Student: What surface does the binder cover on this target, a DUF503 domain-containing protein from Gemmatimonadota?

Target: MSTRPHVVVLTFQLSIPGCRSLKEKRGVLRSVVDRLRSRYPVSVAETGSQDVHDRGEVTVAFVTSDARRGDSIASRVDTFLEETPRVLILGTRREDH

Starting minibinder: MSVLEKLAKLLEQNAYKFGFEEVAEKAKELFEEFKKPNPDSEKAKEYLEELVKMVKNIPGQPLEKRRLLKFIKVIAEELEERLKQ

Tutor: It covers the target's strand around Leu88, Ile89 and Leu90, a loop bearing Pro17, and a helix with acidic Asp78 and Glu82. The binder uses its first and fourth helices. Every structure and binding effect here is computed, and none is measured.

Student: Each candidate alters the binder's best sequence so far, the parent sequence. Do glutamate 12 to alanine, valine 55 to alanine, leucine 63 to lysine and arginine 66 to leucine strengthen binding?

Tutor: No, predicted binding weakens sharply, with no reliable docking. Only Arg66, on the fourth helix, has substantial contacts to lose: a salt bridge to target Asp78, a hydrogen bond to Thr79 and packing against Glu82. That makes it the likeliest cause.

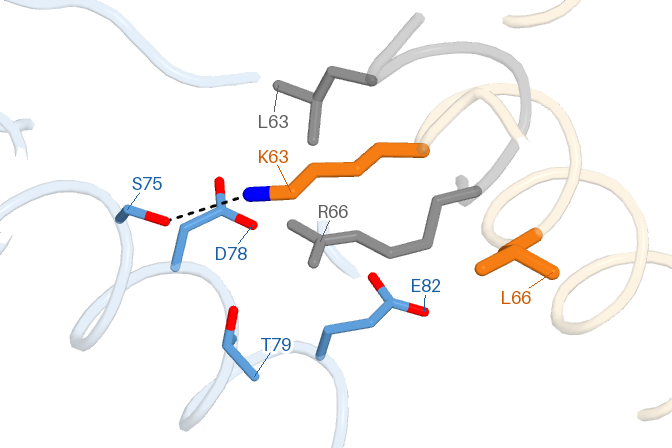
Arginine 66 to leucine and leucine 63 to lysine near target Asp78, Thr79 and Glu82, with old side chains gray, new ones orange and target residues blue. These views use one predicted model apiece and draw its polar contacts as dashes; only those that persist from model to model count as bonds in the text.

Student: Would I regret ordering leucine 7 to isoleucine with lysine 70 to arginine?

Tutor: No, predicted binding improves, making this the parent sequence. On the first helix, Ile7 still rests against target Pro17. On the fourth, Arg70 hydrogen-bonds to the target backbone at Glu82 and Thr84, where lysine reaches Glu82 and Val87. Binder Arg66 adds a salt bridge to Glu82. Neither replacement can take sole credit.

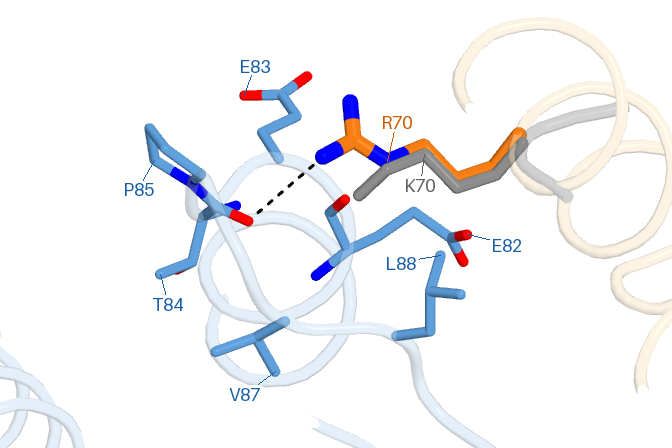
Lysine 70 to arginine near target Glu82, Thr84 and Val87.

Student: Where does asparagine 14 to glutamine with arginine 67 to asparagine stand against the parent sequence?

Tutor: Ahead in the prediction, so both carry forward. Asn14, on the first helix, only grazes target Leu90; the longer glutamine packs there and hydrogen-bonds to the backbone of Ile89 and Leu90. Asn67 trades salt bridges with target Asp78 and Glu82 for hydrogen bonds to Glu82 and the Ile89 backbone, while binder Arg66 loses its added bridge. Amides may suit this strand's exposed backbone.

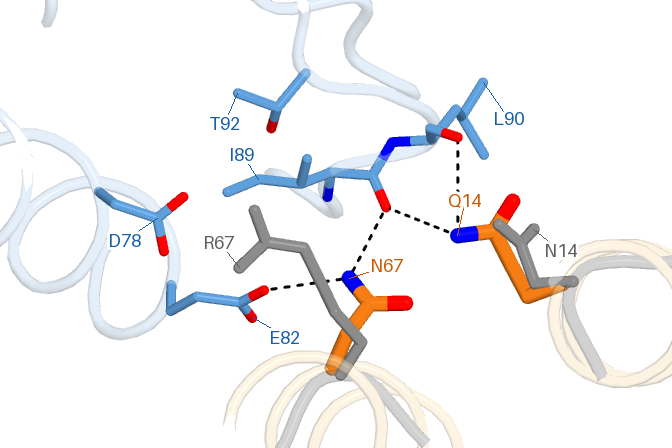
Arginine 67 to asparagine and asparagine 14 to glutamine near target Glu82, Ile89 and Leu90.

Student: Would leucine 10 to tyrosine with arginine 70 to glutamate bind weaker or stronger?

Tutor: Much weaker, by prediction, with no dependable placement. Tyrosine may crowd target Leu90, which Leu10 touches, and glutamate cannot donate arginine's hydrogen bonds to backbone oxygens.

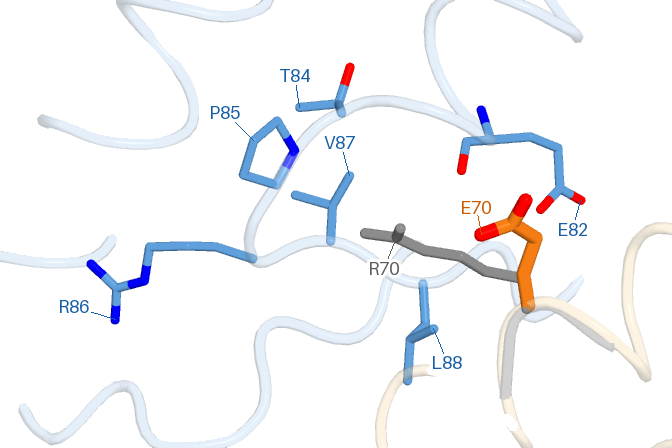
Arginine 70 to glutamate, overlaid on the earlier pose, near target Glu82 and Thr84.

Student: Do arginine 66 to glutamine and phenylalanine 71 to alanine tighten binding?

Tutor: No, modelled binding falls steeply and the pose becomes uncertain. Glutamine lacks the charge to pair with target Asp78, and alanine removes the ring lying against Leu88 and Leu90. Either could be responsible.

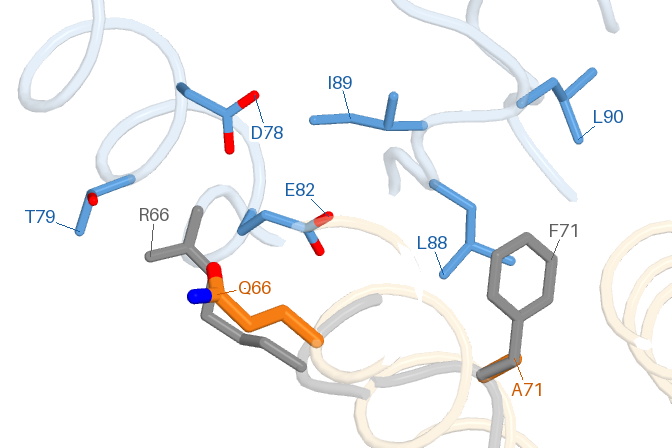
Arginine 66 to glutamine and phenylalanine 71 to alanine, overlaid on the earlier pose, near target Asp78, Leu88 and Leu90.

Student: Is lysine 6 to glutamine with arginine 70 to leucine an order I'd regret?

Tutor: Probably; predicted binding gets far worse, without a settled pose. Lys6, on the first helix, forms a salt bridge with target Asp54 that glutamine cannot, and leucine's side chain offers the target backbone no hydrogen bonds.

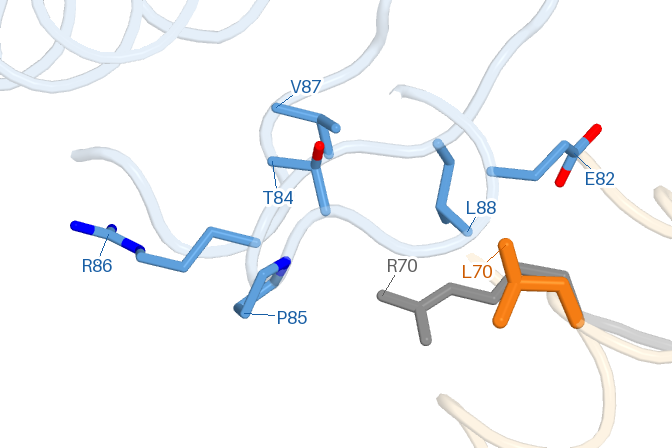
Arginine 70 to leucine, overlaid on the earlier pose, near target Glu82 and Thr84.

Student: Where does phenylalanine 71 to tyrosine with valine 74 to alanine land?

Tutor: Far behind in the prediction, with no trustworthy docking. Both fourth-helix positions touch target Leu88. The hydroxyl may fit poorly among leucines, while alanine probably leaves a gap.

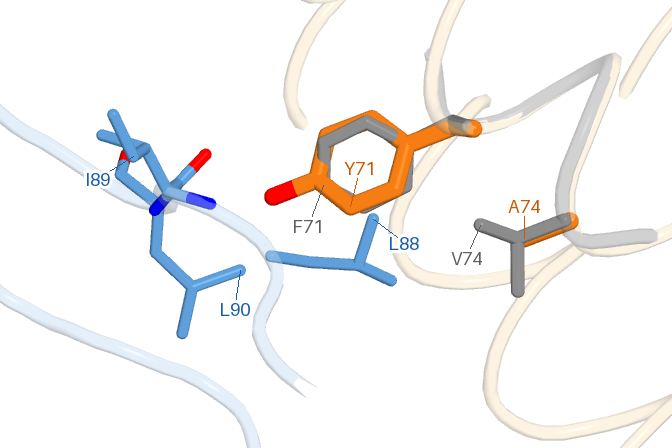
Phenylalanine 71 to tyrosine and valine 74 to alanine, overlaid on the earlier pose, near target Leu88 and Leu90.

Student: Is isoleucine 7 to methionine with phenylalanine 71 to methionine weaker or stronger?

Tutor: Predicted to be much weaker, with no clear pose. Both positions stay hydrophobic, so shape may matter: flexible methionines replace a branched chain against target Pro17 and a flat ring against the leucines.

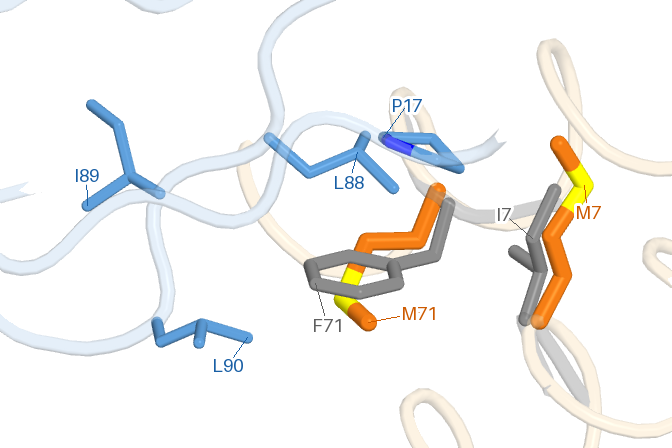
Both methionine replacements, overlaid on the earlier pose, near target Pro17, Leu88 and Leu90.

Student: Do leucine 10 to tyrosine and phenylalanine 71 to arginine bring stronger binding?

Tutor: No, computed binding weakens greatly and docking is unreliable. Both original residues cover target Leu90, and a hydroxyl and a charge probably suit that oily patch poorly.

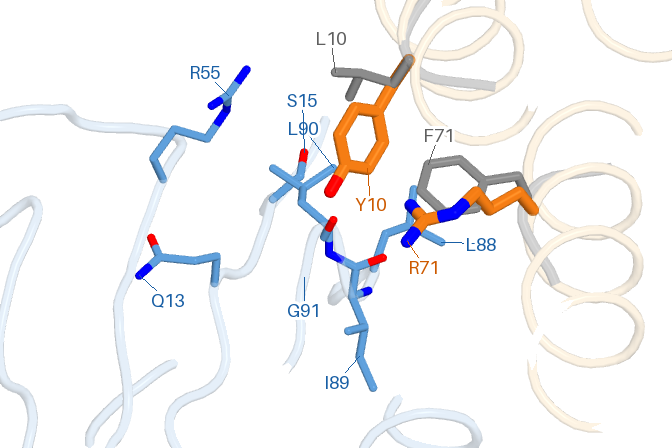
Leucine 10 to tyrosine and phenylalanine 71 to arginine, overlaid on the earlier pose, near target Leu88 and Leu90.

Student: Would I regret asparagine 67 to arginine with arginine 70 to lysine?

Tutor: Not really; predicted binding is about unchanged, and the parent sequence stays. Arg67 regains salt bridges to target Asp78 and Glu82, and Lys70 bonds to the backbone at Glu82, Thr84 and Val87. But binder positions 14 and 67 both lose their hydrogen bonds to the target's Ile89 backbone, so the changes may cancel.

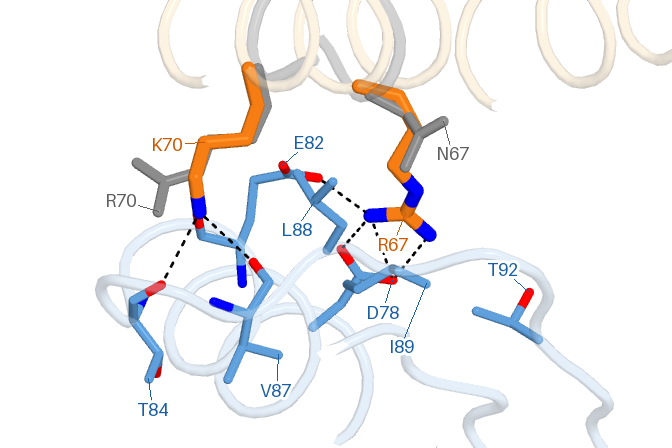
Arginine 70 to lysine and asparagine 67 to arginine near target Asp78, Glu82 and Val87.

Student: Where does asparagine 67 to phenylalanine with arginine 70 to lysine stand?

Tutor: Far behind, as modelled, with no credible pose. Lysine is tolerated in the previous candidate, so suspicion falls on phenylalanine, which is bulky and cannot make Asn67's hydrogen bonds to target Glu82 and Ile89.

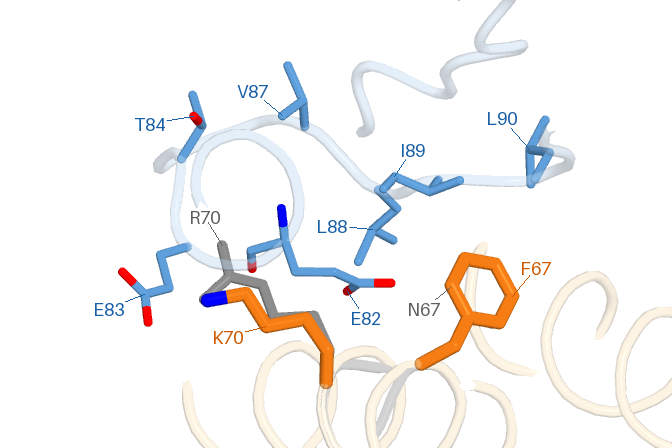
Arginine 70 to lysine and asparagine 67 to phenylalanine, overlaid on the earlier pose, near target Glu82 and Ile89.

Student: Would arginine 66 to leucine with phenylalanine 71 to methionine bind weaker or stronger?

Tutor: Much weaker is the prediction, and placement is uncertain. The binder gives up both its charge beside target Asp78 and its ring on the leucines, so the blame cannot be divided.

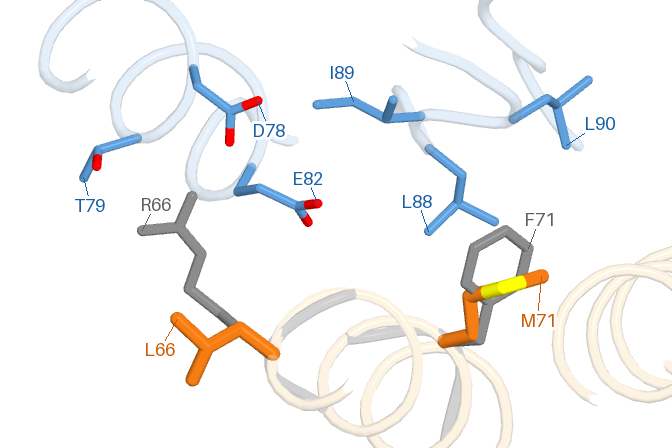
Arginine 66 to leucine and phenylalanine 71 to methionine, overlaid on the earlier pose, near target Asp78, Leu88 and Leu90.

Student: Do lysine 6 to glutamate and leucine 10 to glutamate strengthen binding?

Tutor: No, predicted binding drops heavily, leaving no convincing pose. Glu6 would likely repel target Asp54, lysine's partner, and Glu10 puts a charge where leucine meets target Leu90.

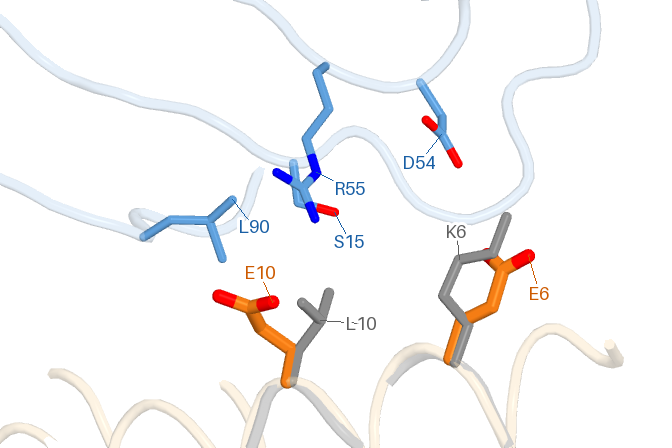
Both glutamate replacements, overlaid on the earlier pose, near target Asp54 and Leu90.

Student: Would I regret valine 3 to glutamate with arginine 66 to leucine?

Tutor: Probably; expected binding is far worse, with no reliable docking. Val3, early in the first helix, only brushes target Pro17 and Gly18, so losing Arg66's polar contacts with Asp78 and Thr79 seems the larger cost.

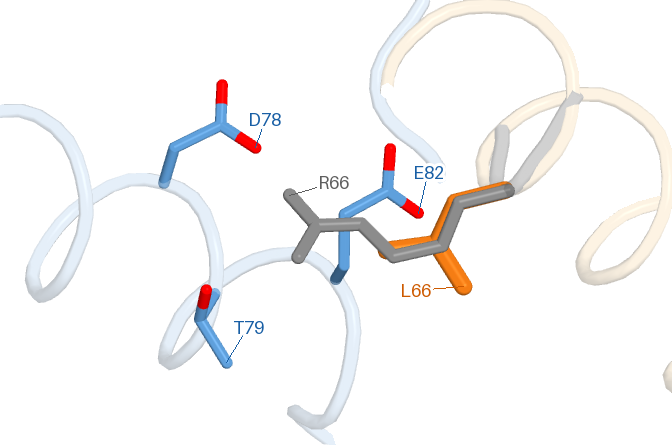
Arginine 66 to leucine, overlaid on the earlier pose, near target Asp78, Thr79 and Glu82.

Student: Where does valine 3 to glutamate with asparagine 67 to arginine fall?

Tutor: Behind the parent sequence, by prediction. Glu3 packs against target Pro17 and Gly18 and bonds to the Gly18 backbone, while Arg67 bridges to Asp78 and Glu82. Yet both binder hydrogen bonds to the target's Ile89 backbone vanish again, perhaps outweighing those gains.

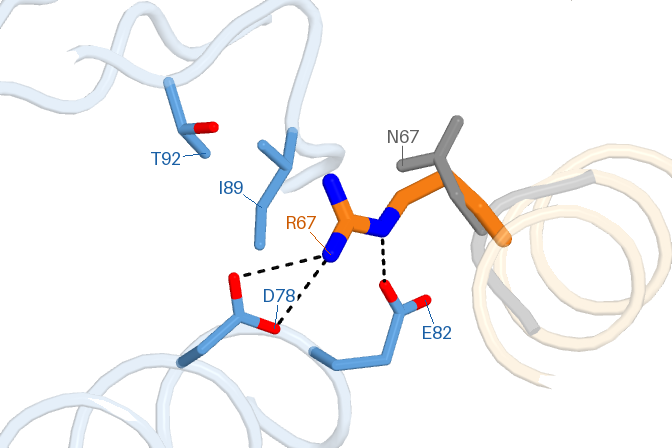
Asparagine 67 to arginine near target Asp78, Glu82 and Ile89.

Student: Weaker or stronger with isoleucine 7 to glutamine, tyrosine 16 to arginine, proline 37 to lysine and asparagine 67 to arginine?

Tutor: Much weaker, as computed. Polar Gln7 hardly reaches target Pro17, and despite Arg67's salt bridges, the bonds to target Ile89 and Thr79 disappear. Binder positions 16 and 37 make no lasting target contact before or after, so contacts cannot explain any effect of theirs.

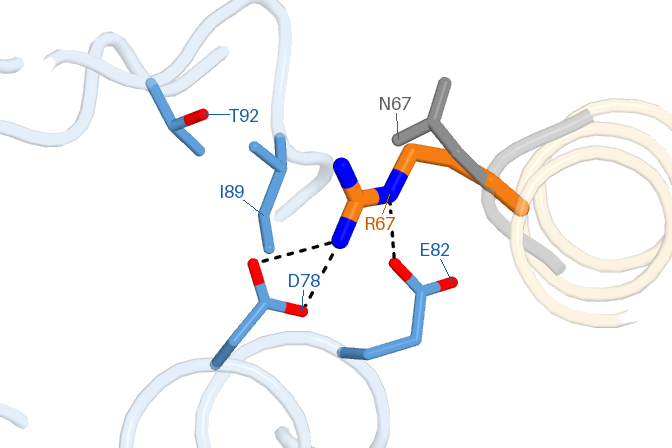
Asparagine 67 to arginine beside target Asp78, Glu82 and Ile89.

Student: Do glutamate 22 to aspartate, glutamine 61 to lysine, valine 74 to methionine and arginine 82 to glutamine strengthen binding?

Tutor: Yes, stronger binding is predicted, and all four enter the parent sequence. Val74 touches only target Leu88, whereas the longer methionine also reaches Pro17 and Arg86. That plausibly explains the gain, although the other three, which make no steady target contact, could contribute.

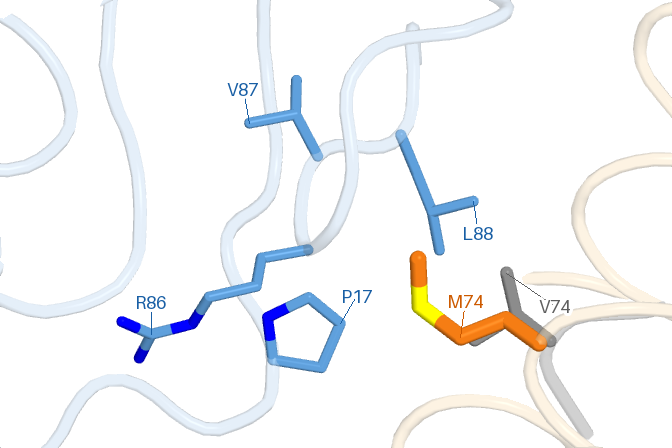
Valine 74 to methionine near target Pro17, Arg86 and Leu88.

Student: Would I regret glutamine 14 to phenylalanine with arginine 70 to glutamate?

Tutor: Probably; predicted binding is far worse, with no dependable pose. Phenylalanine cannot keep Gln14's hydrogen bond to target Ile89, and glutamate again replaces a donor facing the backbone oxygens of Glu82 and Thr84.

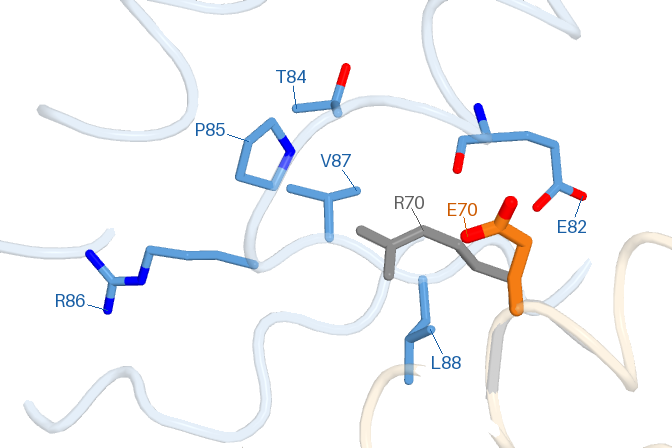
Arginine 70 to glutamate, overlaid on the earlier pose, beside target Glu82 and Thr84.

Student: Which design is best overall?

Tutor: The one that introduces Met74, predicted to bind far better than the start, with a confidently modelled interface.

Final sequence: MSVLEKIAKLLEQQAYKFGFEDVAEKAKELFEEFKKPNPDSEKAKEYLEELVKMVKNIPGKPLEKRNLLRFIKMIAEELEEQLKQ

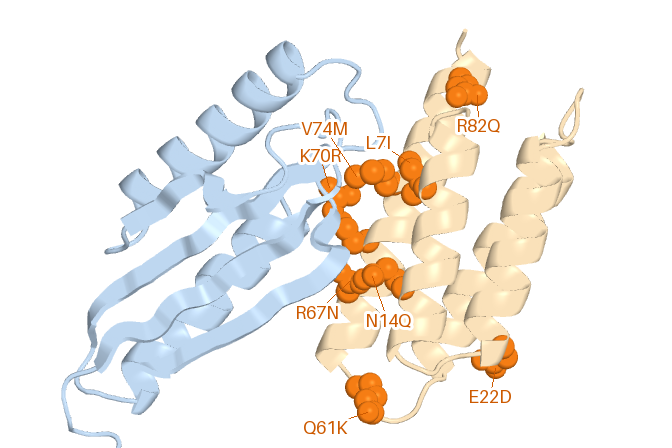
The final complex, target pale blue and binder pale orange, with side chains that differ from the start as orange spheres.

Student: What does this target want from a binder?

Tutor: The predictions favor well-fitting hydrophobic side chains over target Pro17, Leu88 and Leu90, supplied by binder Ile7, Leu10, Phe71 and Met74. Around them, they favor positive charges at binder positions 6 and 66, facing target Asp54 and Asp78. They also favor hydrogen bonds to the target backbone, from binder Gln14, Lys17, Asn67 and an arginine or lysine at 70.

Since replacements always come in groups, individual roles remain inferences. Still, the predictions argue against removing those charges, replacing Phe71, putting polar groups at 7 or 10, or placing phenylalanine at 14 or 67, where amides reach the target's strand.